Q: An exposed leucine on one strand of the target, the PH domain of bovine Ras GTPase-activating protein 1, lies against aromatic side chains from an antibody Fv.

The target is: NIVKKGYLLKKGKGKRWKNLYFILEGSDAQLIYFESEKRATKPKGLIDLSVCSVYVVHDSLFGRPNCFQIVVQHFSEEHYIFYFAGETPEQAEDWMKGLQAFCN

The starting antibody is: VH: QVQLVQSGAEVKKPGASVKVSCKASGYTPFFSSIHWVRQAPGQGLEWMGRIRAASGYTKYAPRLQDRVTMTRDTSTSTVYMELSSLRSEDTAVYYCARSFYTFDNYDFSLKYWGQGTTVTVSS VL: DVVMTQSPLSLPVTLGQPASISCKSSQSVLYLGFYDDLNWFQQRPGQSPRRLIYKVSDRASGVPDRFSGSGSGTDFTLKISRVEAEDVGVYYCMQSEQAPFTFGQGTRLEIK

Predicted structure:
């Protein structure tokens, strides 16, 4: 069920980055995230990985290293982009590798 | 408001198939799942499966997986449930129900329900 | 499959009195280690089911505060503090922690 879990920075509105707790749930190909890892924490959101692609993001876009994006393709030819950052290059790459296994 | 409108009642013979539709009106579901739940006369509720509206990804109840197919038409915001090789015990009211997700908050439970579609299987 | 067992199956209640319905799961319904994924639905005569409670105790929008849910582990309870005439119907618990999602047998609430 759980392929990977842990904290990861996710870009919020403006220039803010939020440290959220993510669970890569393999049986349903989904990334679920929570405000924290504490029990009874309400889920904040879900990304359906079967309609997504994952890409490296250059440092210059946000002025910080170890960024990547998940691009969600919408039916109407619009897309949604979510940005993430690892605390280390290894963390970012590990997350990208795990996510890519479930993306198209 | 979100409404789920289902197709009309069906009468079928054993061995036939039935295809029930569920249309989301007044709302374009991007991050939602449509579930199908049936209820035989005088009986409880049985979950049949779900389909994700955006991706078309499905999960079926093991008891029915060989006979049930769920599909969607994104252009009309309509989901279909097809049950094949019908038997008399498939006589039931078939409901669609929606769960949905947002990037800020989401809700996995069956929040909105369609009006139900009666399927009668008789010789 | 997770088996959901409700008791009682028939619940006659006097108007204005409390009612309590038990739901027991055959195994843990703790979703991803975070919350018990236990739901309650009401089905009034001739109507589609209506969500009352999710995540054990969260009341759905538009549900009166006389409805409350509680429990943990495998033991869950739906309570109605003061039964009203409109509460007649069948109540189902459901786990949504893992597929297939499974319902209890239902509890028929009737006014004496």
């Amino acid at each position: 069920n759980i392929v990977k879990k842990g904290y990861l920075l996710k870009k919020g509105k403006g220039k803010r980055w939020k440290n959220l707790y993510f669970i890569l749930e393999g049986s349903d190909a989904q990334l679920i995230y929570f405000e924290s890892e504490k029990r009874a924490t309400k889920p904040k959101g879900l990304i359906d990985l079967s309609v997504c692609s994952v890409y490296v993001v250059h440092d210059s876009l946000f002025g910080r290293p170890n960024c990547f994006q998940i691009v969600v393709q919408h039916f109407s030819e619009e897309h949604y982009i979510f940005y993430f950052a690892g605390e280390t290059p290894e963390q970012a790459e590990d997350w990208m590798k795990g996510l890519q296994a479930f993306c198209n | 408001q979100v409404q789920l409108v289902q197709s009309g009642a069906e009468v079928k013979k054993p061995g036939a198939s039935v295809k029930v539709s569920c249309k989301a009106s007044g709302y374009t579901p991007f991050f939602s799942s449509i579930h199908w739940v049936r209820q035989a006369p005088g009986q409880g509720l049985e979950w049949m499966g779900r389909i994700r509206a955006a991706s078309g990804y499905t999960k079926y109840a093991p008891r029915l997986q060989d006979r049930v197919t769920m599909t969607r038409d994104t252009s009309t915001s309509t989901v279909y449930m097809e049950l094949s090789s019908l038997r008399s015990e498939d006589t039931a009211v078939y409901y669609c129900a929606r769960s949905f997700y947002t990037f800020d908050n989401y809700d996995f439970s069956l929040k909105y329900w369609g009006q139900g579609t009666t399927v009668t299987v008789s010789s | 499959d997770v088996v959901m067992t409700q008791s009682p199956l028939s619940l006659p209640v006097t108007l204005g009195q409390p009612a309590s319905i038990s739901c027991k799961s055959s195994q843990s319904v703790l979703y991803l280690g975070f919350y018990d994924d236990l739901n309650w639905f009401q089905q009034r005569p001739g109507q589609s089911p209506r969500r009352l409670i999710y995540k054990v105790s969260d009341r759905a929008s538009g549900v009166p505060d006389r409805f409350s849910g509680s429990g943990s582990g495998t033991d869950f309870t739906l309570k109605i503090s003061r039964v009203e005439a409109e509460d007649v119907g069948v109540y189902y618990c459901m786990q949504s922690e893992q597929a297939p999602f499974t319902f209890g047998q239902g509890t028929r609430l009737e006014i004496k």

Numbering is sequential along each chain. How are changes judged?

A: Each trial is compared with the template, the best design so far. All structures and effects come from computed models of the interface, not from measurements.

Q: Heavy-chain Y57 in CDR-H2 touches target D28 and hydrogen-bonds to the S27 backbone. With Y to R at position 57, should we expect improvement?

A: Yes, improvement is expected, and this becomes the template. R57 keeps both contacts, though heavy-chain R52 and S55 lose some. Its positive charge probably suits the acidic target D28 and D48.

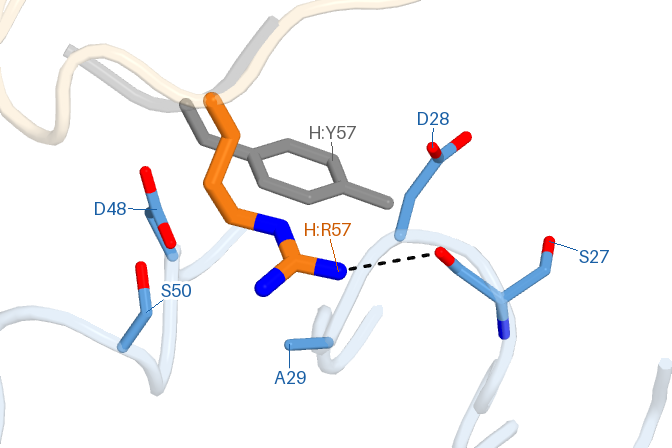
Heavy-chain Y to R at position 57 near target S27, D28 and D48, with the old side chain gray, the new orange and the target blue. Throughout, dashed lines are the polar contacts of just the one model drawn; some don't hold up in repeat predictions, and the text doesn't count them.

Q: In CDR-L1, light-chain F34 nestles among target Y21, I23 and F34, while light-chain Y35 meets target P43. Would F to V at position 34 plus Y to H at position 35 bind better or worse?

A: Far worse, by prediction. The variant cannot be placed reliably, so its contacts are unknown. Shrinking either aromatic side chain could be responsible.

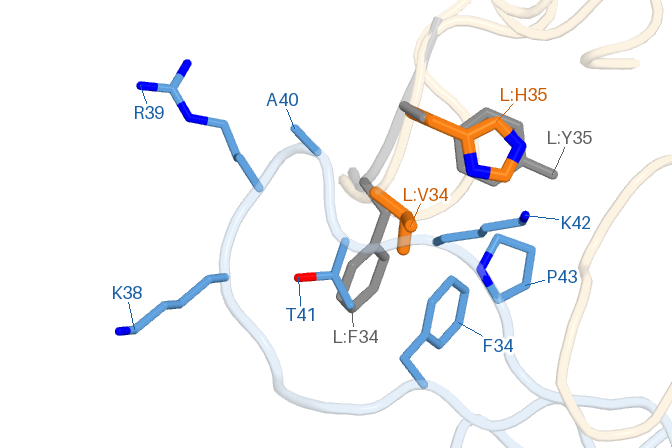
Light-chain F to V at position 34 and Y to H at position 35, overlaid on the template's pose near target F34 and P43.

Q: Heavy-chain N105 in CDR-H3 only grazes target K44. What happens with N to Q at position 105?

A: Predicted binding is roughly unchanged, so the template stays. Q105 makes a backbone-to-backbone hydrogen bond with target K44, which needs no particular side chain.

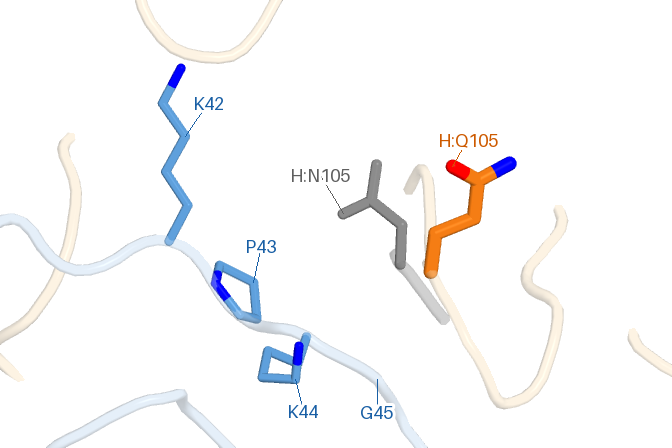
Heavy-chain N to Q at position 105, beside target K44.

Q: Should we expect a gain from placing an acid beside that lysine, with heavy-chain N to D at position 105?

A: No, expect no meaningful change. D105 finds no lasting contact, so the opposite charges apparently do not pair.

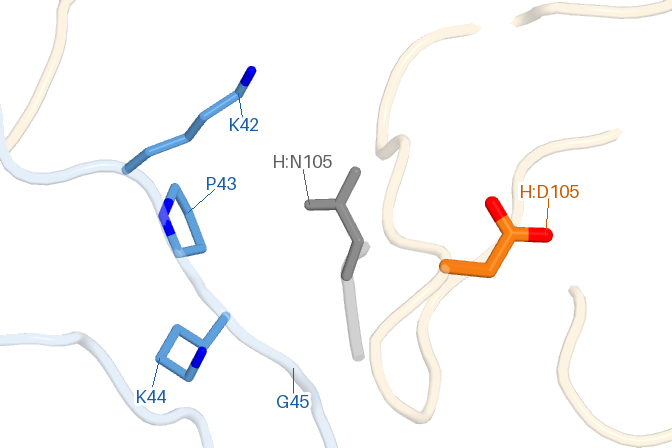
Heavy-chain N to D at position 105, near target K42 and K44.

Q: Heavy-chain Y101 in CDR-H3 rests on target L46. Would Y to W at position 101 bind better or worse?

A: Neither; the prediction is about the same, and Y101 stays. W101 still covers target L46 and hydrogen-bonds to its backbone, but heavy-chain S55 loses its bond to target D48, perhaps cancelling the gain.

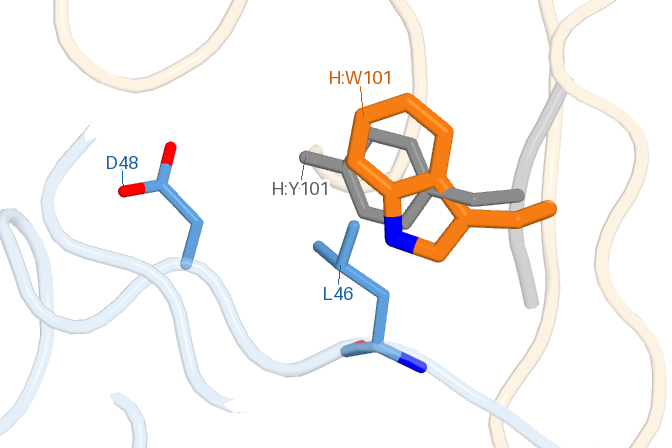
Heavy-chain Y to W at position 101, with target L46 and D48.

Q: Heavy-chain T102 brushes target G45 and L46. What happens with T to Y at position 102, plus light-chain Y to Q at position 35, replacing the ring against target P43?

A: Predicted binding gets weaker, and no dependable pose emerges. Crowding at the strand or loss of the proline contact could explain it.

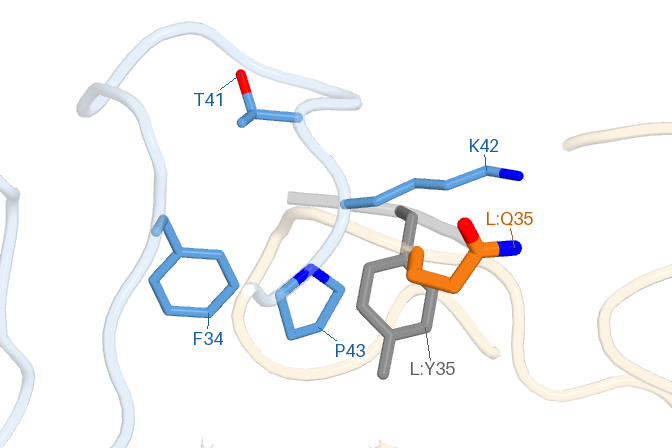
Light-chain Y to Q at position 35, near target P43.

Q: If we introduced heavy-chain N to Y at position 105, where asparagine skims target K44, should the binder improve?

A: No, expect much the same result. Y105 bonds to target K44 through the backbone, while heavy-chain R57 loses its bond to target S27. Side-chain identity seems to matter little here, and the template stands.

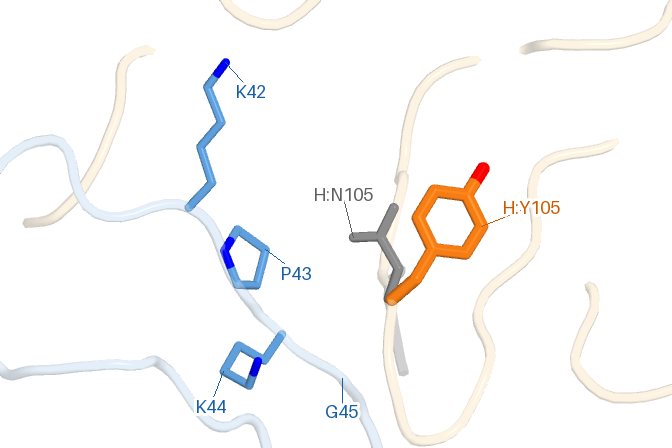
Heavy-chain N to Y at position 105, beside target K44 and G45.

Q: In CDR-H3, heavy-chain Y106 contacts target I32, P43, G45 and L46, and heavy-chain F108 also meets that leucine. Would Y to F at position 106 with F to A at position 108 be better or worse?

A: Neither, by prediction, so the pair is not kept. F106 retains target P43 and L46, while A108 makes no stable contact. The hydroxyl at 106 and the ring at 108 look dispensable, at least together.

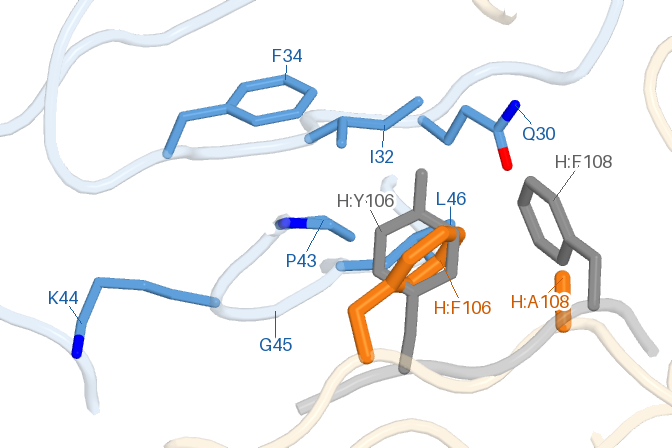
Heavy-chain Y to F at position 106 and F to A at position 108, near target I32, P43 and L46.

Q: What happens if only the tyrosine against target P43 changes, with light-chain Y to L at position 35?

A: Modelled binding gets far weaker, with no trustworthy placement. Aromatic faces stack well against proline, and leucine's hydrophobicity is probably no substitute. Losing this tyrosine may also have hurt both earlier pairs that replaced it.

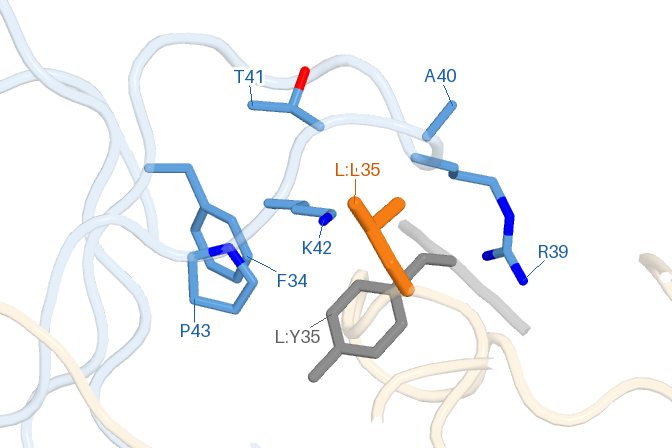
Light-chain Y to L at position 35, near target T41 and P43.

Q: Heavy-chain P29 in CDR-H1 has no regular partner, and heavy-chain Y101 sits on target L46. Should we expect improvement from P to F at position 29 with Y to W at position 101?

A: Yes, a large improvement is expected, and both enter the template. F29 lies against target F75, W101 spans target L46 and D48, and heavy-chain T102 pairs its backbone with that of L46. Since W101 alone is neutral, the new aromatic contact at 29 probably drives the gain, possibly with help from W101.

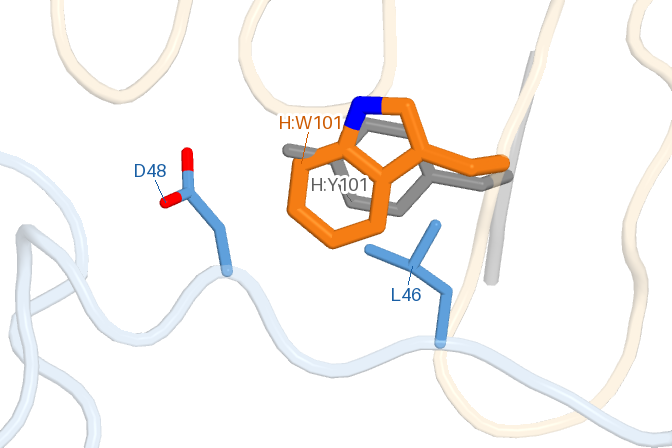
Heavy-chain Y to W at position 101, beside target L46 and D48.

Q: Heavy-chain S33 in CDR-H1 makes no consistent contact, and heavy-chain N105 now bonds to the target K44 backbone. Would S to D at position 33 with N to Y at position 105 bind better or worse?

A: Better, by prediction, and both are carried forward. D33 also lacks a target partner, and Y105 only brushes target K44 and G45. Heavy-chain R52 trades a bond to target D28 for contact with D48, but the contacts do not clearly explain the gain.

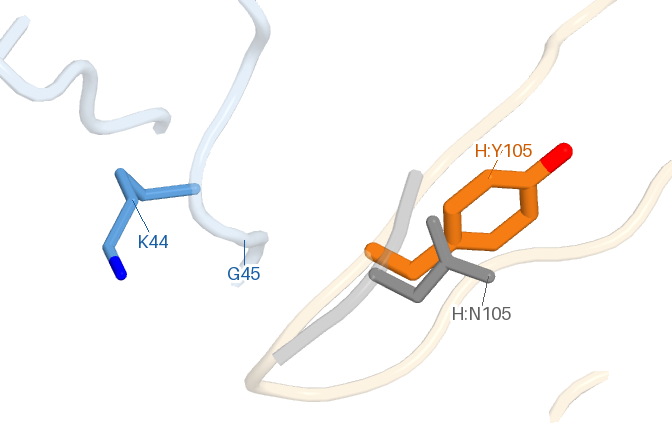
Heavy-chain N to Y at position 105, with target K44 and G45.

Q: Heavy-chain R57 bonds to target S27, and heavy-chain F103 in CDR-H3 fits against target I47, V72, Y80 and F82. What happens with R to N at position 57 plus F to I at position 103?

A: Predicted binding weakens. N57 bonds to target S50 instead, and I103 keeps its backbone bond to target Y33 but reaches only F82 in that hydrophobic patch. Lost charge, reduced coverage or both may be responsible.

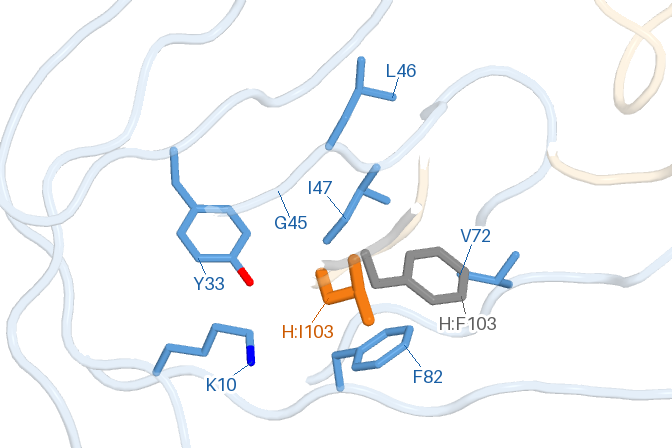
Heavy-chain F to I at position 103, among target Y33, I47, V72 and F82.

Q: Heavy-chain F108 still touches target L46. Should we expect F to R at position 108 to help?

A: Yes, improvement is expected, and R108 joins the template. It holds no persistent target contact itself, but light-chain K55 now touches target K42, and light-chain D58 forms a salt bridge with K42. The benefit may be indirect, through a shift in how the loops sit.

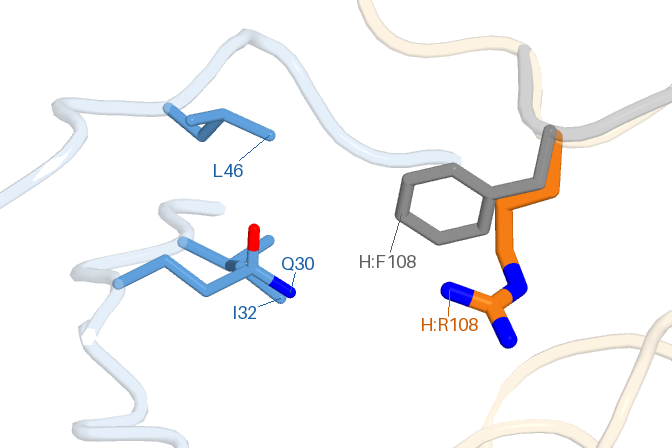
Heavy-chain F to R at position 108, near target Q30, I32 and L46.

Q: Heavy-chain Y105 bonds to the target K44 backbone, and light-chain F34 sits among target Y21, I23, F34, E37, K38 and T41. Would Y to Q at position 105 with F to W at position 34 bind better or worse?

A: Worse than the template, by prediction. Q105 keeps the backbone bond, while W34 gains target R39 but loses K38 and T41. Given the tolerance at 105, the bulkier ring is the likelier cause, though it is not isolated.

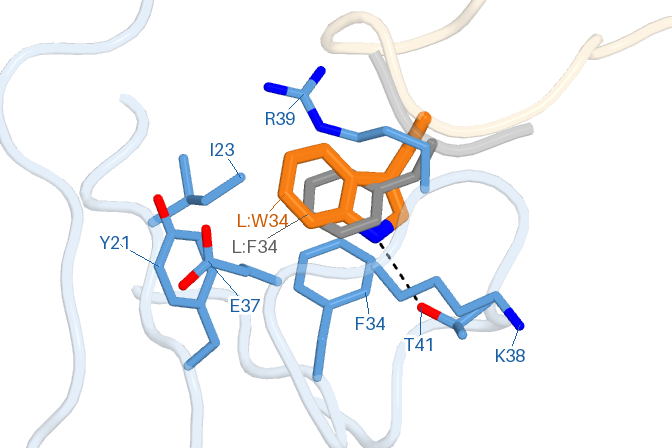
Light-chain F to W at position 34, among target Y21, I23, F34 and R39.

Q: Heavy-chain F31 in CDR-H1 lightly touches target Y80. What happens with F to L at position 31?

A: Predicted binding gets far weaker. L31 meets target H74, while heavy-chain F29, W101 and T102 lose contacts with target F75, D48 and the L46 backbone, respectively. F31 may brace both loops.

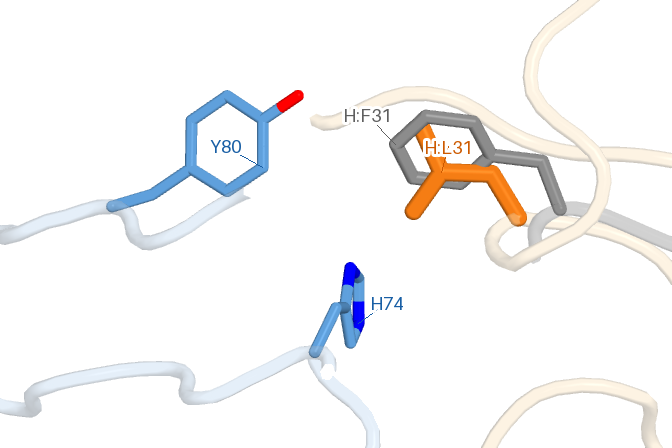
Heavy-chain F to L at position 31, with target H74 and Y80.

Q: Which design ranks highest overall?

A: The one carrying heavy-chain F29, D33, R57, W101, Y105 and R108, with the light chain unchanged. It is predicted to bind far better than the start.

Its sequence is: VH: QVQLVQSGAEVKKPGASVKVSCKASGYTFFFSDIHWVRQAPGQGLEWMGRIRAASGRTKYAPRLQDRVTMTRDTSTSTVYMELSSLRSEDTAVYYCARSFWTFDYYDRSLKYWGQGTTVTVSS VL: DVVMTQSPLSLPVTLGQPASISCKSSQSVLYLGFYDDLNWFQQRPGQSPRRLIYKVSDRASGVPDRFSGSGSGTDFTLKISRVEAEDVGVYYCMQSEQAPFTFGQGTRLEIK

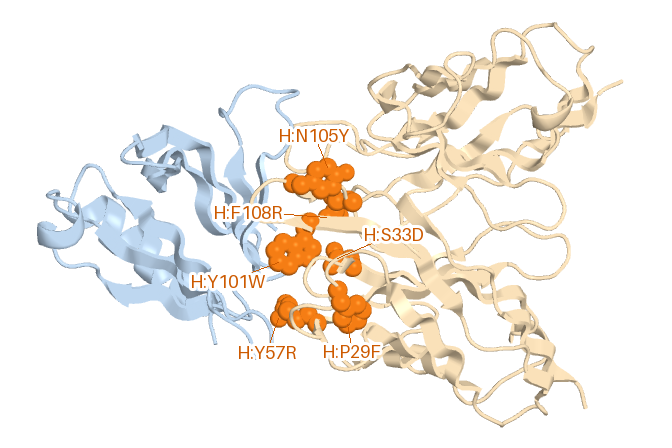
The final complex, with the target pale blue, the binder pale orange and side chains that differ from the start as orange spheres.

Q: What does this target want from a binder?

A: The predictions favor aromatic rings on its hydrophobic patches: heavy-chain F29 and F30 at target F75, heavy-chain W101 and Y106 around target L46, and heavy-chain F103 by target V72 and F82. Light-chain F34 covers target Y21 and I23, and light-chain Y35 covers target P43.

They also favor basic heavy-chain residues at 50, 57 and 59 near target S27 and D28, backbone pairing with target K44 and L46, and arginine over phenylalanine at heavy-chain 108. Heavy-chain 105 tolerates varied side chains. They argue against swapping the rings of light-chain Y35 or heavy-chain F31 for leucine and, less certainly, against resizing light-chain F34 or heavy-chain F103.